The binder, an antibody Fv, covers a largely helical surface of a Bacteroides phosphohydrolase, where charged and polar side chains lie among nonpolar ones. Every structure here is a computed model of the complex, and every binding outcome is a prediction from such models rather than a measurement.

Target sequence: MSYITTFTGKHFDPIHPVPEKIDMKDIAHALSLICRANGHTRFFYSVAQHSIACCKEAKTRGLSNHIQLGCLLHDSCETYMSNVTRPIKAKLTEYLKFEDHLQNMIWNHFISESLSDTEN

Starting design: VH: QVQLVQSGAEVKKPGASVKVSCKASGYRFTFHFMHWVRQAPGQGLEWIGYIEPKYDIAYYNQKFKNRVTMTRDTSTSTAYMELSRLRSEDTAVYYCARADPSNDTIVYYFTIWGQGTTLTVSS VL: DIQMTQSPSSLSASVGDRVTITCKASQSVYQLGSNSLNWYQQKPGKAPKLLIYAASRLQSGVPSRFSGSGSGTDFTLTISPVQAEDFATYYCQQEKDSKFTFGAGTKLELK

Backbone model:
């Protein structure tokens, strides 16, 4: 398969991602439906819930907006790749390479978008 | 400012171990692979291995199998390389280097390097 | 593991010359739609500096007199015209399958 179809209807290739197809609506939607800990929590607890909790903790500690954004986005690549448990990832070097590449693309997209959206 | 600052020069005897540190600043430490590369006097560059710091997963050049351990501390944004059972041929400058993916391909390369740590192994 | 054979080991050139450095891999370094081959410049006492990535793509801030070509196993770095600041050692490096290998280096000396 050369692409997945995202919530907003984009044809997204996780192996060759392009910044123009990254959309926060897709990230928020997908992460709100992906469970933490491979589903081994007592109740459903989403990746989105975890990311918000991390961001709130950073804010409570008085950490910069840059760090808070990092907390919000630290698992954002799961929008496009789902999640794999760490013991299995340790044997999947190519998966780690794709994950790292996509994570950097998403991060650079939202840092770049933030700078371009500065009001005049 | 993106920066990698390494620990100072080391002098060791054969059979000893050394642990070199590499403190990162100016970027998200867990977003980038950290590699170690050495260069013996008058020689070329030799890749030792890397650590993926988000998950604490290390991968080593087979040449260094069972002699090298790479670790990290995410709370201090610091990577470590430990080399054991030192020999005179381990005398080299040891670099940490951040691996970055390109924006337009899935190719990794090193743009940010530490200043190097000189290790001398002599009897 | 992929071995990288770099030639020549050294060469001399004058400012204004065109120089060519070659790098041969023991097996193809093509993966996932790209040639996983990079070129670095290293000056004495300094860490390497990236020049070319993915065989032929120029890194930001690197002068256009540097160019790369080749695919699969055979790669070339070209410097044209050579400038006085290009006196350095040049390394190719592959990263296929998350295994990194450098060539032995080519020392460029000004006549």
């Amino acid at each position: 398969m050369s692409y997945i179809t995202t919530f907003t209807g984009k044809h997204f290739d996780p192996i060759h991602p392009v910044p123009e197809k990254i959309d926060m609506k897709d990230i928020a939607h997908a992460l709100s439906l992906i469970c933490r800990a491979n589903g081994h929590t007592r109740f459903f607890y989403s990746v989105a819930q975890h990311s918000i909790a991390c961001c709130k903790e950073a804010k409570t500690r008085g950490l910069s907006n840059h760090i808070q954004l990092g907390c919000l986005l630290h698992d954002s690549c799961e929008t496009y790749m789902s999640n794999v448990t760490r013991p299995i990832k340790a044997k999947l070097t190519e998966y780690l390479k794709f994950e790292d590449h996509l994570q950097n693309m998403i991060w650079n997209h939202f840092i770049s978008e933030s700078l371009s959206d500065t009001e005049n | 400012q993106v920066q990698l600052v390494q620990s100072g020069a080391e002098v060791k005897k054969p059979g000893a171990s050394v642990k070199v540190s590499c403190k990162a600043s100016g970027y998200r430490f867990t977003f980038h692979f950290m590699h170690w590369v050495r260069q013996a006097p008058g020689q070329g560059l030799e890749w030792i291995g890397y650590i993926e710091p988000k998950y604490d997963i290390a991968y080593y050049n087979q040449k260094f199998k069972n002699r090298v351990t790479m670790t990290r501390d995410t709370s201090t944004s610091t990577a470590y390389m430990e080399l054991s059972r030192l020999r005179s041929e381990d005398t080299a400058v040891y670099y940490c280097a951040r691996a970055d993916p390109s924006n337009d391909t899935i190719v990794y390369y090193f743009t940010i390097w530490g200043q190097g740590t000189t290790l001398t192994v002599s009897s | 593991d992929i071995q990288m054979t770099q030639s020549p080991s050294s060469l001399s050139a004058s400012v204004g010359d065109r120089v060519t450095i070659t790098c041969k891999a023991s097996q193809s370094v093509y993966q996932l739609g790209s040639n996983s081959l990079n070129w670095y410049q290293q000056k004495p006492g300094k860490a390497p500096k990236l020049l070319i990535y993915a065989a032929s793509r120029l890194q930001s801030g690197v002068p256009s007199r540097f160019s790369g070509s080749g695919s699969g196993t055979d790669f070339t770095l070209t410097i044209s015209p050579v400038q006085a600041e290009d006196f350095a050692t040049y390394y190719c490096q592959q990263e296929k399958d998350s295994k990194f290998t450098f060539g032995a280096g080519t020392k460029l000396e000004l006549k």

Residues are numbered sequentially along each chain shown, not by an antibody numbering scheme. Binder residues are marked heavy or light, and all others belong to the target. Each mutant is made from the current lead, the best design up to that point, and is compared with it. The first lead is the starting design, which cannot be placed on the target with confidence.

## Mutant 1: heavy R28S

The predicted verdict on heavy R28S is reduced binding. The edit replaces a long, positively charged side chain in CDR-H1 with a small polar one. The binder has no reliable placement with either residue, so contacts cannot explain the decline. The starting design remains the current lead.

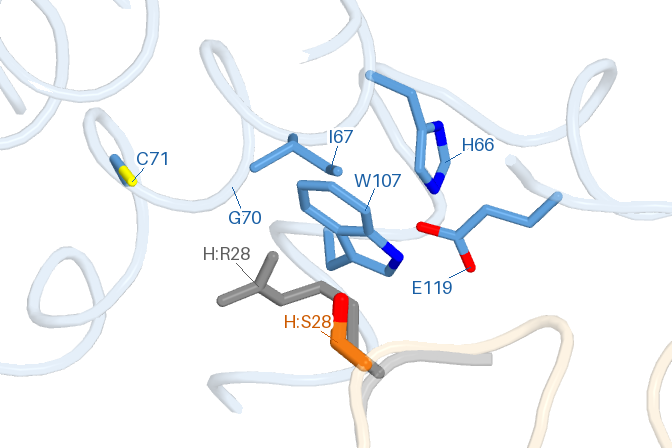
Heavy R28S is shown with target H66, I67, G70, C71, W107 and E119, with the old side chain gray, the new one orange and the target's residues blue. Each close-up shows one of several predicted models, with close polar atoms joined by dashes; only those that persist from model to model count as bonds in the text.

## Mutant 2: heavy E52R

If heavy E52R is made in this binder, predicted binding to the target goes up. The edit reverses a charge in CDR-H2, and the model now gives a credible arrangement of the complex, in which heavy R52 lies against target D100 and forms a salt bridge with it.

A glutamate in the same place would probably be repelled by that aspartate. The gain could come from removing the repulsion, from adding an attraction, or from both, and this comparison cannot separate them. Heavy E52R is carried forward.

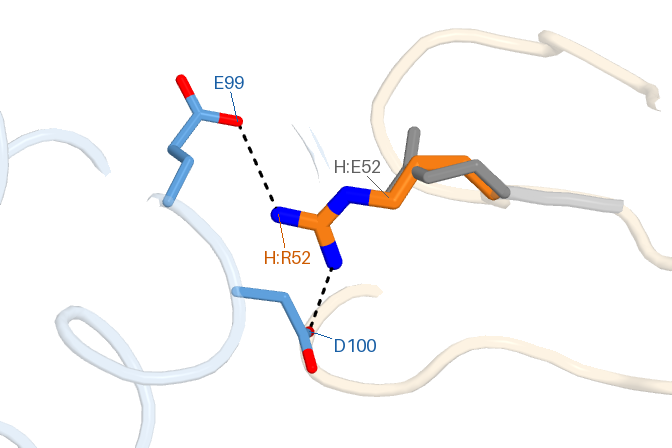
Heavy E52R is shown with target E99 and D100.

## Mutant 3: heavy R28F

The computed consequence of heavy R28F is strengthened binding. In the current lead, heavy R28 rests on target G70 and W107. Phenylalanine keeps both contacts and extends to H66 and I67, while its CDR-H1 neighbour heavy F31 gains a contact with G70.

Glycine leaves an opening on a helix surface, here bordered by aliphatic and aromatic side chains, and a flat hydrophobic ring plausibly suits it better than a charged group does. This reading also fits the poorer result for serine, which lacks even the nonpolar stem of arginine. Heavy R28F joins the lead.

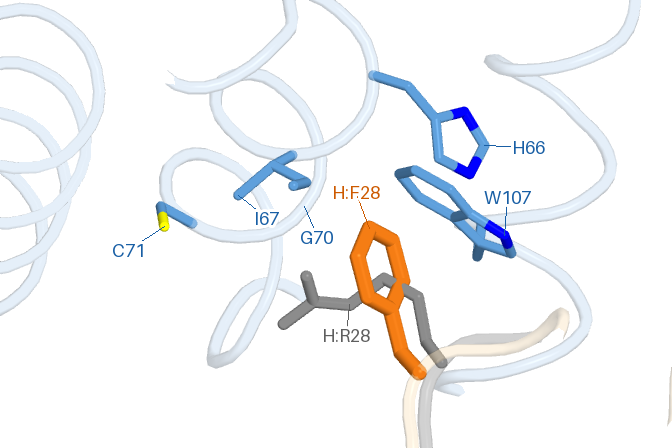
Heavy R28F is shown with target H66, I67, G70, C71 and W107.

## Mutant 4: heavy P101I

Under heavy P101I, the modelled affinity of this binder moves upward. The CDR-H3 proline touches target H101 and N104. Isoleucine retains these, adds K97 and D100, and makes a backbone hydrogen bond to N104. Further along the loop, heavy N103 gains a backbone hydrogen bond to target H101, a hydrogen bond to N108 and contact with M105. In exchange, heavy F33 leaves L96, heavy R52 loses its packing against D100, and heavy T105 gives up a backbone hydrogen bond to target H101.

Proline restricts the backbone and has no amide hydrogen to donate. Replacing it probably lets the loop settle more closely along the target helix, so the benefit may owe as much to the backbone as to the larger side chain. The edit is kept.

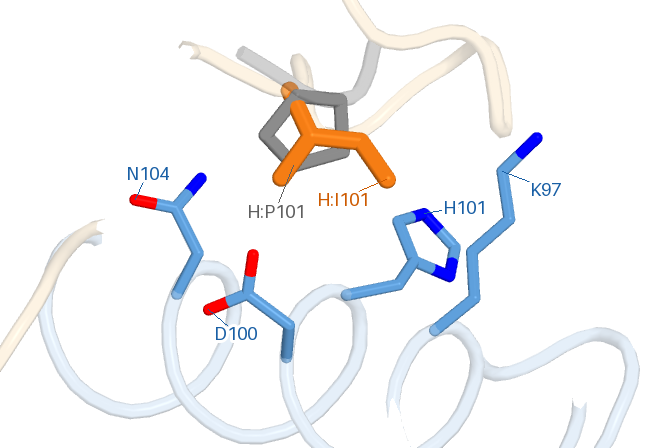
Heavy P101I is shown with target K97, D100, H101 and N104.

## Mutant 5: heavy Y55F

The verdict on heavy Y55F is a predicted reduction in binding. The CDR-H2 tyrosine sits among target R86, K89, L96 and E99 and hydrogen bonds to K89 and E99. Phenylalanine stays against R86, K89 and E99 and makes a backbone hydrogen bond to R86, but loses both of the tyrosine's bonds and the L96 contact. The salt bridge from heavy R52 to D100 and the backbone bond from heavy I101 to N104 also disappear.

The two residues differ only by a hydroxyl, which appears to be what suits an aromatic ring to these charged surroundings. The current lead keeps its tyrosine.

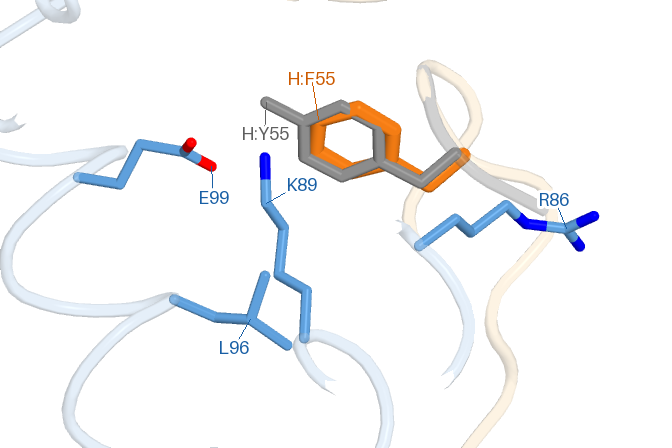
Heavy Y55F is shown with target R86, K89, L96 and E99.

## Mutant 6: heavy T105R

If heavy T105R is introduced, predicted binding stays roughly put. Threonine at this CDR-H3 position only grazes target H101, and arginine does no more. Elsewhere, light L32 gains contact with K97, heavy Y59 loses contact with T93, and light D97 is no longer close to the like charge of target E94. The added length and charge seem to find no partner, and the edit is not adopted.

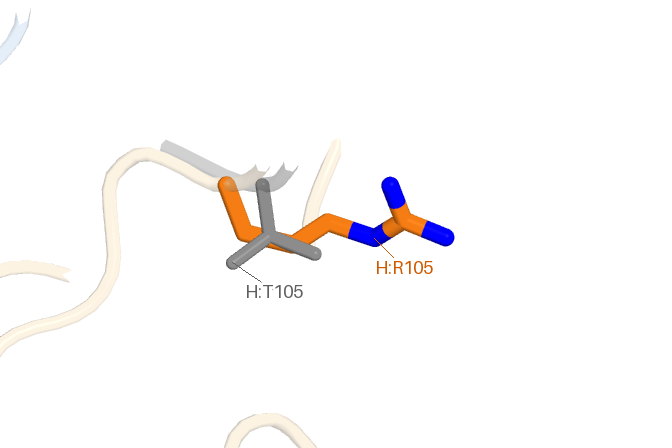
Heavy T105R is shown, with no target residue near enough to be drawn.

## Mutant 7: light S98Q

The expected consequence of light S98Q is largely preserved binding. The CDR-L3 serine makes only glancing contact with target T93, whereas the longer glutamine lies against it and hydrogen bonds to its backbone. Heavy N103 gains a hydrogen bond to N104, and light L32 reaches E94 and K97. However, heavy F28 loses W107, and heavy Y55 loses its packing against L96 and E99.

The gains and losses may offset one another. A hydrogen bond at the edge of an interface can also be worth little, since it replaces bonds to water. The current lead is unchanged.

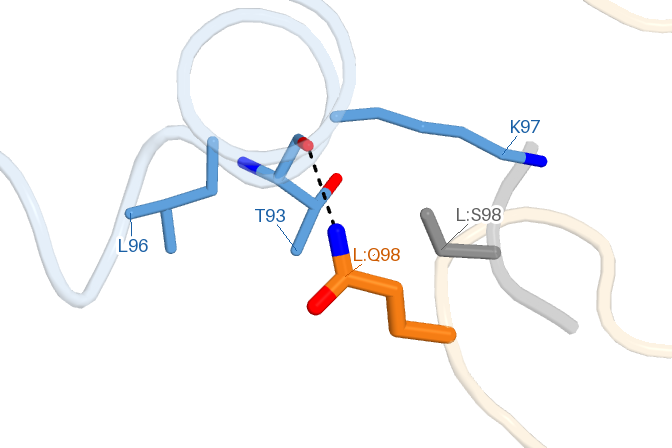
Light S98Q is shown with target T93, L96 and K97.

## Mutant 8: heavy K54S

Under heavy K54S, the predicted affinity moves sharply downward. The CDR-H2 lysine forms a salt bridge with target D75 and a hydrogen bond to the backbone of H74. Serine, short and uncharged, holds no consistent contact with the target. Heavy F28 also loses W107 and heavy Y55 its packing against L96 and E99, while light L32 gains K97.

Those same secondary changes accompany light S98Q without a net penalty, which points to the lysine's own interactions as the likely source of the large loss. Heavy K54 stays in the lead.

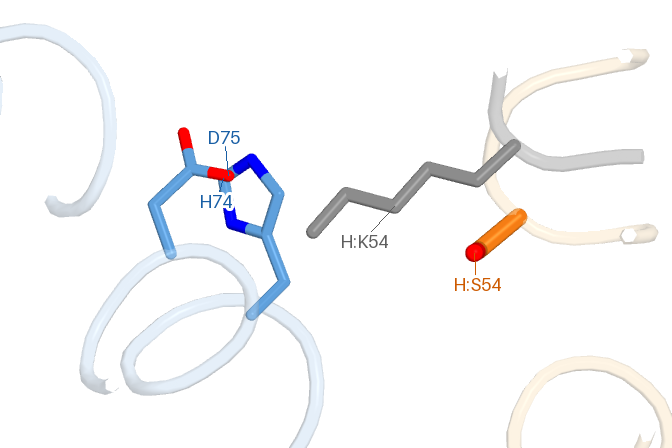
Heavy K54S is shown with target H74 and D75.

## Mutant 9: heavy F33N

The computed verdict on heavy F33N is improved binding. In the current lead, this CDR-H1 phenylalanine presses against target D100, and asparagine replaces that contact with a hydrogen bond. Heavy N103 gains a hydrogen bond to N104, light L32 meets E94, and light S98 settles against T93. The close approach of light D97 to the similarly charged E94 is relieved.

A nonpolar ring can screen a carboxylate from water while offering little in return, so a small hydrogen bond donor is probably the better neighbour for D100. The changes elsewhere may contribute too. Heavy F33N is carried forward.

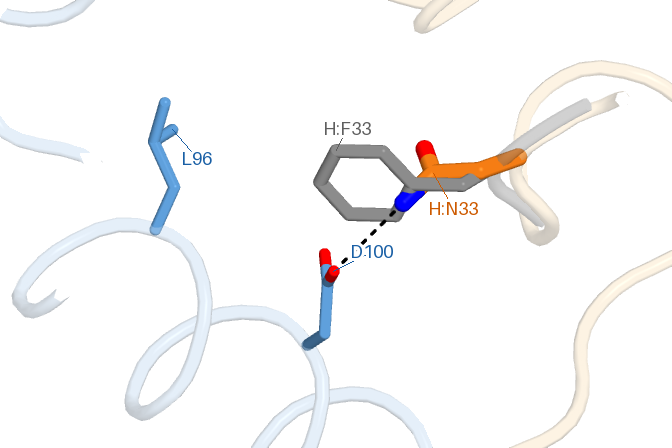
Heavy F33N is shown with target L96 and D100.

## Mutant 10: light S98N

If light S98N is made, binding is predicted to stay about where it is. Light S98 now rests against target T93, and asparagine does the same without adding an interaction. As with glutamine, an amide seems to offer no net advantage here, and the current lead retains serine.

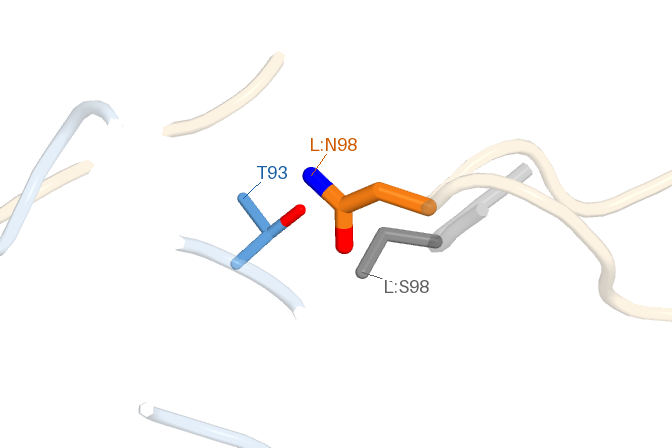
Light S98N is shown with target T93.

## Mutant 11: heavy T105H

The modelled consequence of heavy T105H is essentially preserved binding. Histidine, like threonine, only brushes target H101. Heavy I57 loses its contact with R86 at no evident cost. The ring appears to lie too far from the target to be useful, and the edit is set aside.

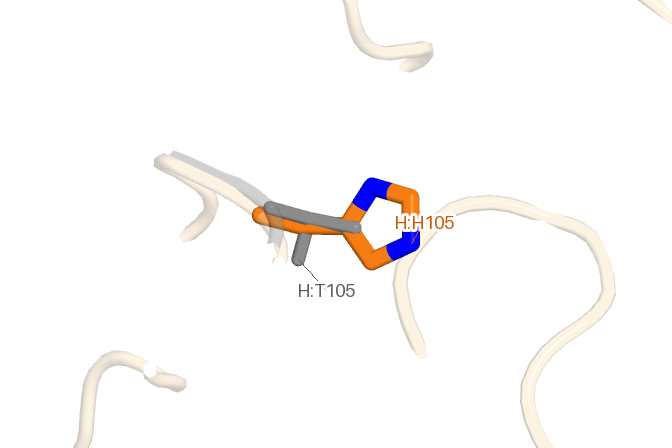
Heavy T105H is shown, with no target residue within drawing range.

## Mutant 12: heavy T105Q

Under heavy T105Q, the computed affinity hardly moves. Glutamine keeps the same marginal contact with target H101, and no other contact changes. Charged, aromatic and amide side chains all behave much like threonine, suggesting that this position faces mostly solvent. The current lead stands.

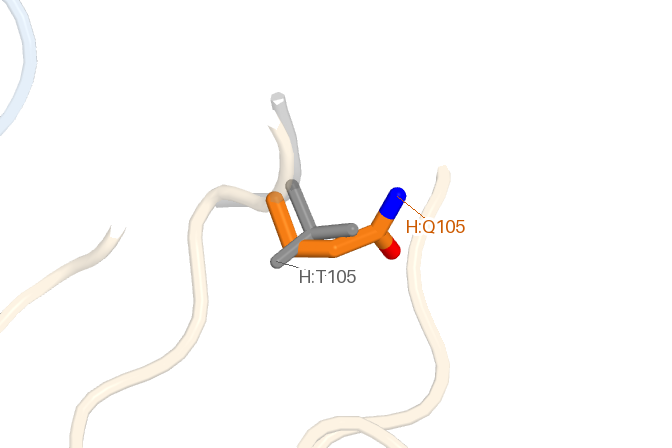
Heavy T105Q is shown without target residues, none being close enough to draw.

## Mutant 13: heavy F31T

The predicted verdict on heavy F31T is approximately unchanged binding. The CDR-H1 phenylalanine covers target G70, H74 and W107, whereas threonine makes no lasting contact. Also lost are the contacts of heavy Y59 with T93 and heavy I101 with D100, along with the hydrogen bond from heavy N103 to N104.

These losses would suggest a penalty, so the contacts do not explain the result. With no gain from the edit, heavy F31 stays.

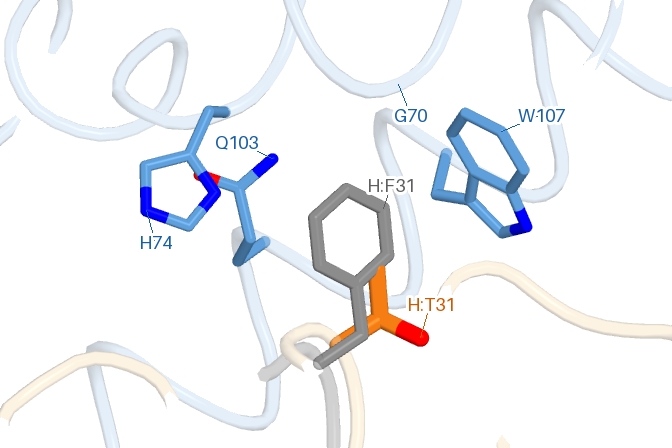
Heavy F31T is shown with target G70, H74, Q103 and W107.

## Mutant 14: heavy R52N

If heavy R52N is made in this binder, expected binding stays more or less level. Heavy R52 forms a salt bridge with target D100, lies against L96 and hydrogen bonds to the L96 backbone. Asparagine only skims L96. The hydrogen bond from heavy N33 to D100 and the contact of light S98 with T93 go as well.

The contacts alone do not account for this tolerance. Since a neutral residue does about as well as arginine, the earlier benefit of heavy E52R may come mainly from removing the glutamate, although the two comparisons use different leads. Arginine is retained.

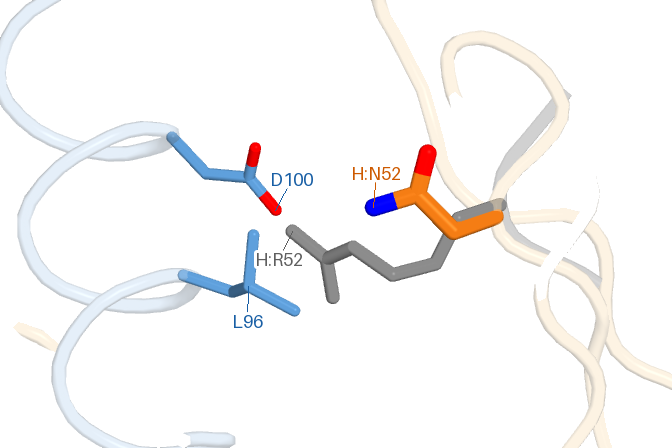
Heavy R52N is shown with target L96 and D100.

## Mutant 15: heavy Y59L

The predicted consequence of heavy Y59L is broadly preserved binding. The CDR-H2 tyrosine hydrogen bonds to the backbone of target A90 and leans on T93, while leucine scarcely reaches T93. These contacts apparently contribute little, in contrast to those of heavy Y55, perhaps because they are more exposed to water. The edit is not carried forward.

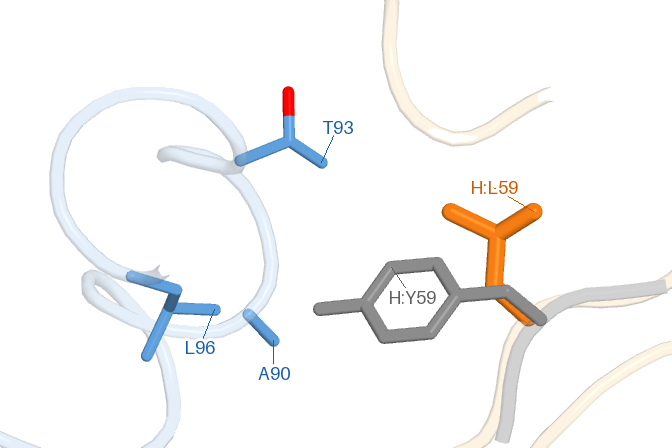
Heavy Y59L is shown with target A90, T93 and L96.

## Final design and target preferences

The best design overall is mutant 9, which carries heavy R28F+F33N+E52R+P101I and the original light chain. It is predicted to bind far better than the starting design, and its interface is modelled with confidence.

Final sequence: VH: QVQLVQSGAEVKKPGASVKVSCKASGYFFTFHNMHWVRQAPGQGLEWIGYIRPKYDIAYYNQKFKNRVTMTRDTSTSTAYMELSRLRSEDTAVYYCARADISNDTIVYYFTIWGQGTTLTVSS VL: DIQMTQSPSSLSASVGDRVTITCKASQSVYQLGSNSLNWYQQKPGKAPKLLIYAASRLQSGVPSRFSGSGSGTDFTLTISPVQAEDFATYYCQQEKDSKFTFGAGTKLELK

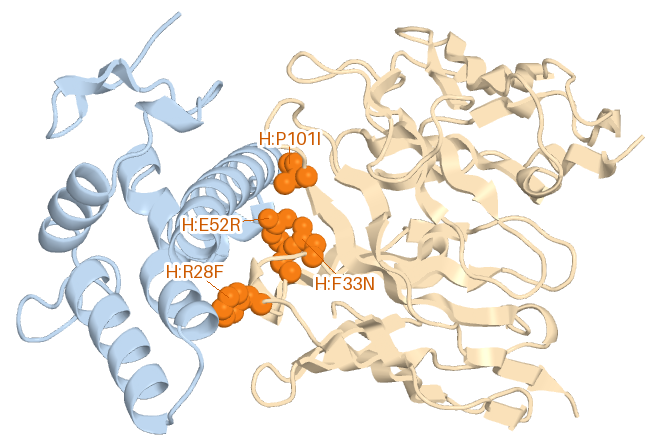
The whole final complex is shown with the target pale blue, the binder pale orange and the side chains that differ from the start as orange spheres.

The predictions favor an interface carried by the three heavy-chain loops. In CDR-H2, they favor a long, positive side chain at heavy 54, where lysine reaches target D75 and the H74 backbone, and tyrosine at heavy 55 to bond with K89 and E99. In CDR-H1, they favor a hydrophobic ring at heavy 28 over H66, I67, G70 and W107. Around target D100 the preference is polar, with asparagine at heavy 33 and either arginine or asparagine at heavy 52.

In CDR-H3, isoleucine is preferred to proline at heavy 101, with heavy S102 and N103 hydrogen bonding along the target helix. Heavy I106 and Y108 add contacts around K97, and light E95 forms a salt bridge with it, but of these loop residues only heavy 101 is tested by an edit. Heavy 31, 59 and 105 and light 98 tolerate the replacements tried without gaining from them.

The predictions argue against an acidic residue at heavy 52, a nonpolar ring at heavy 33, serine at heavy 28, proline at heavy 101 and loss of the hydroxyl at heavy 55. Above all, they disfavor trading the lysine at heavy 54 for a short, neutral side chain.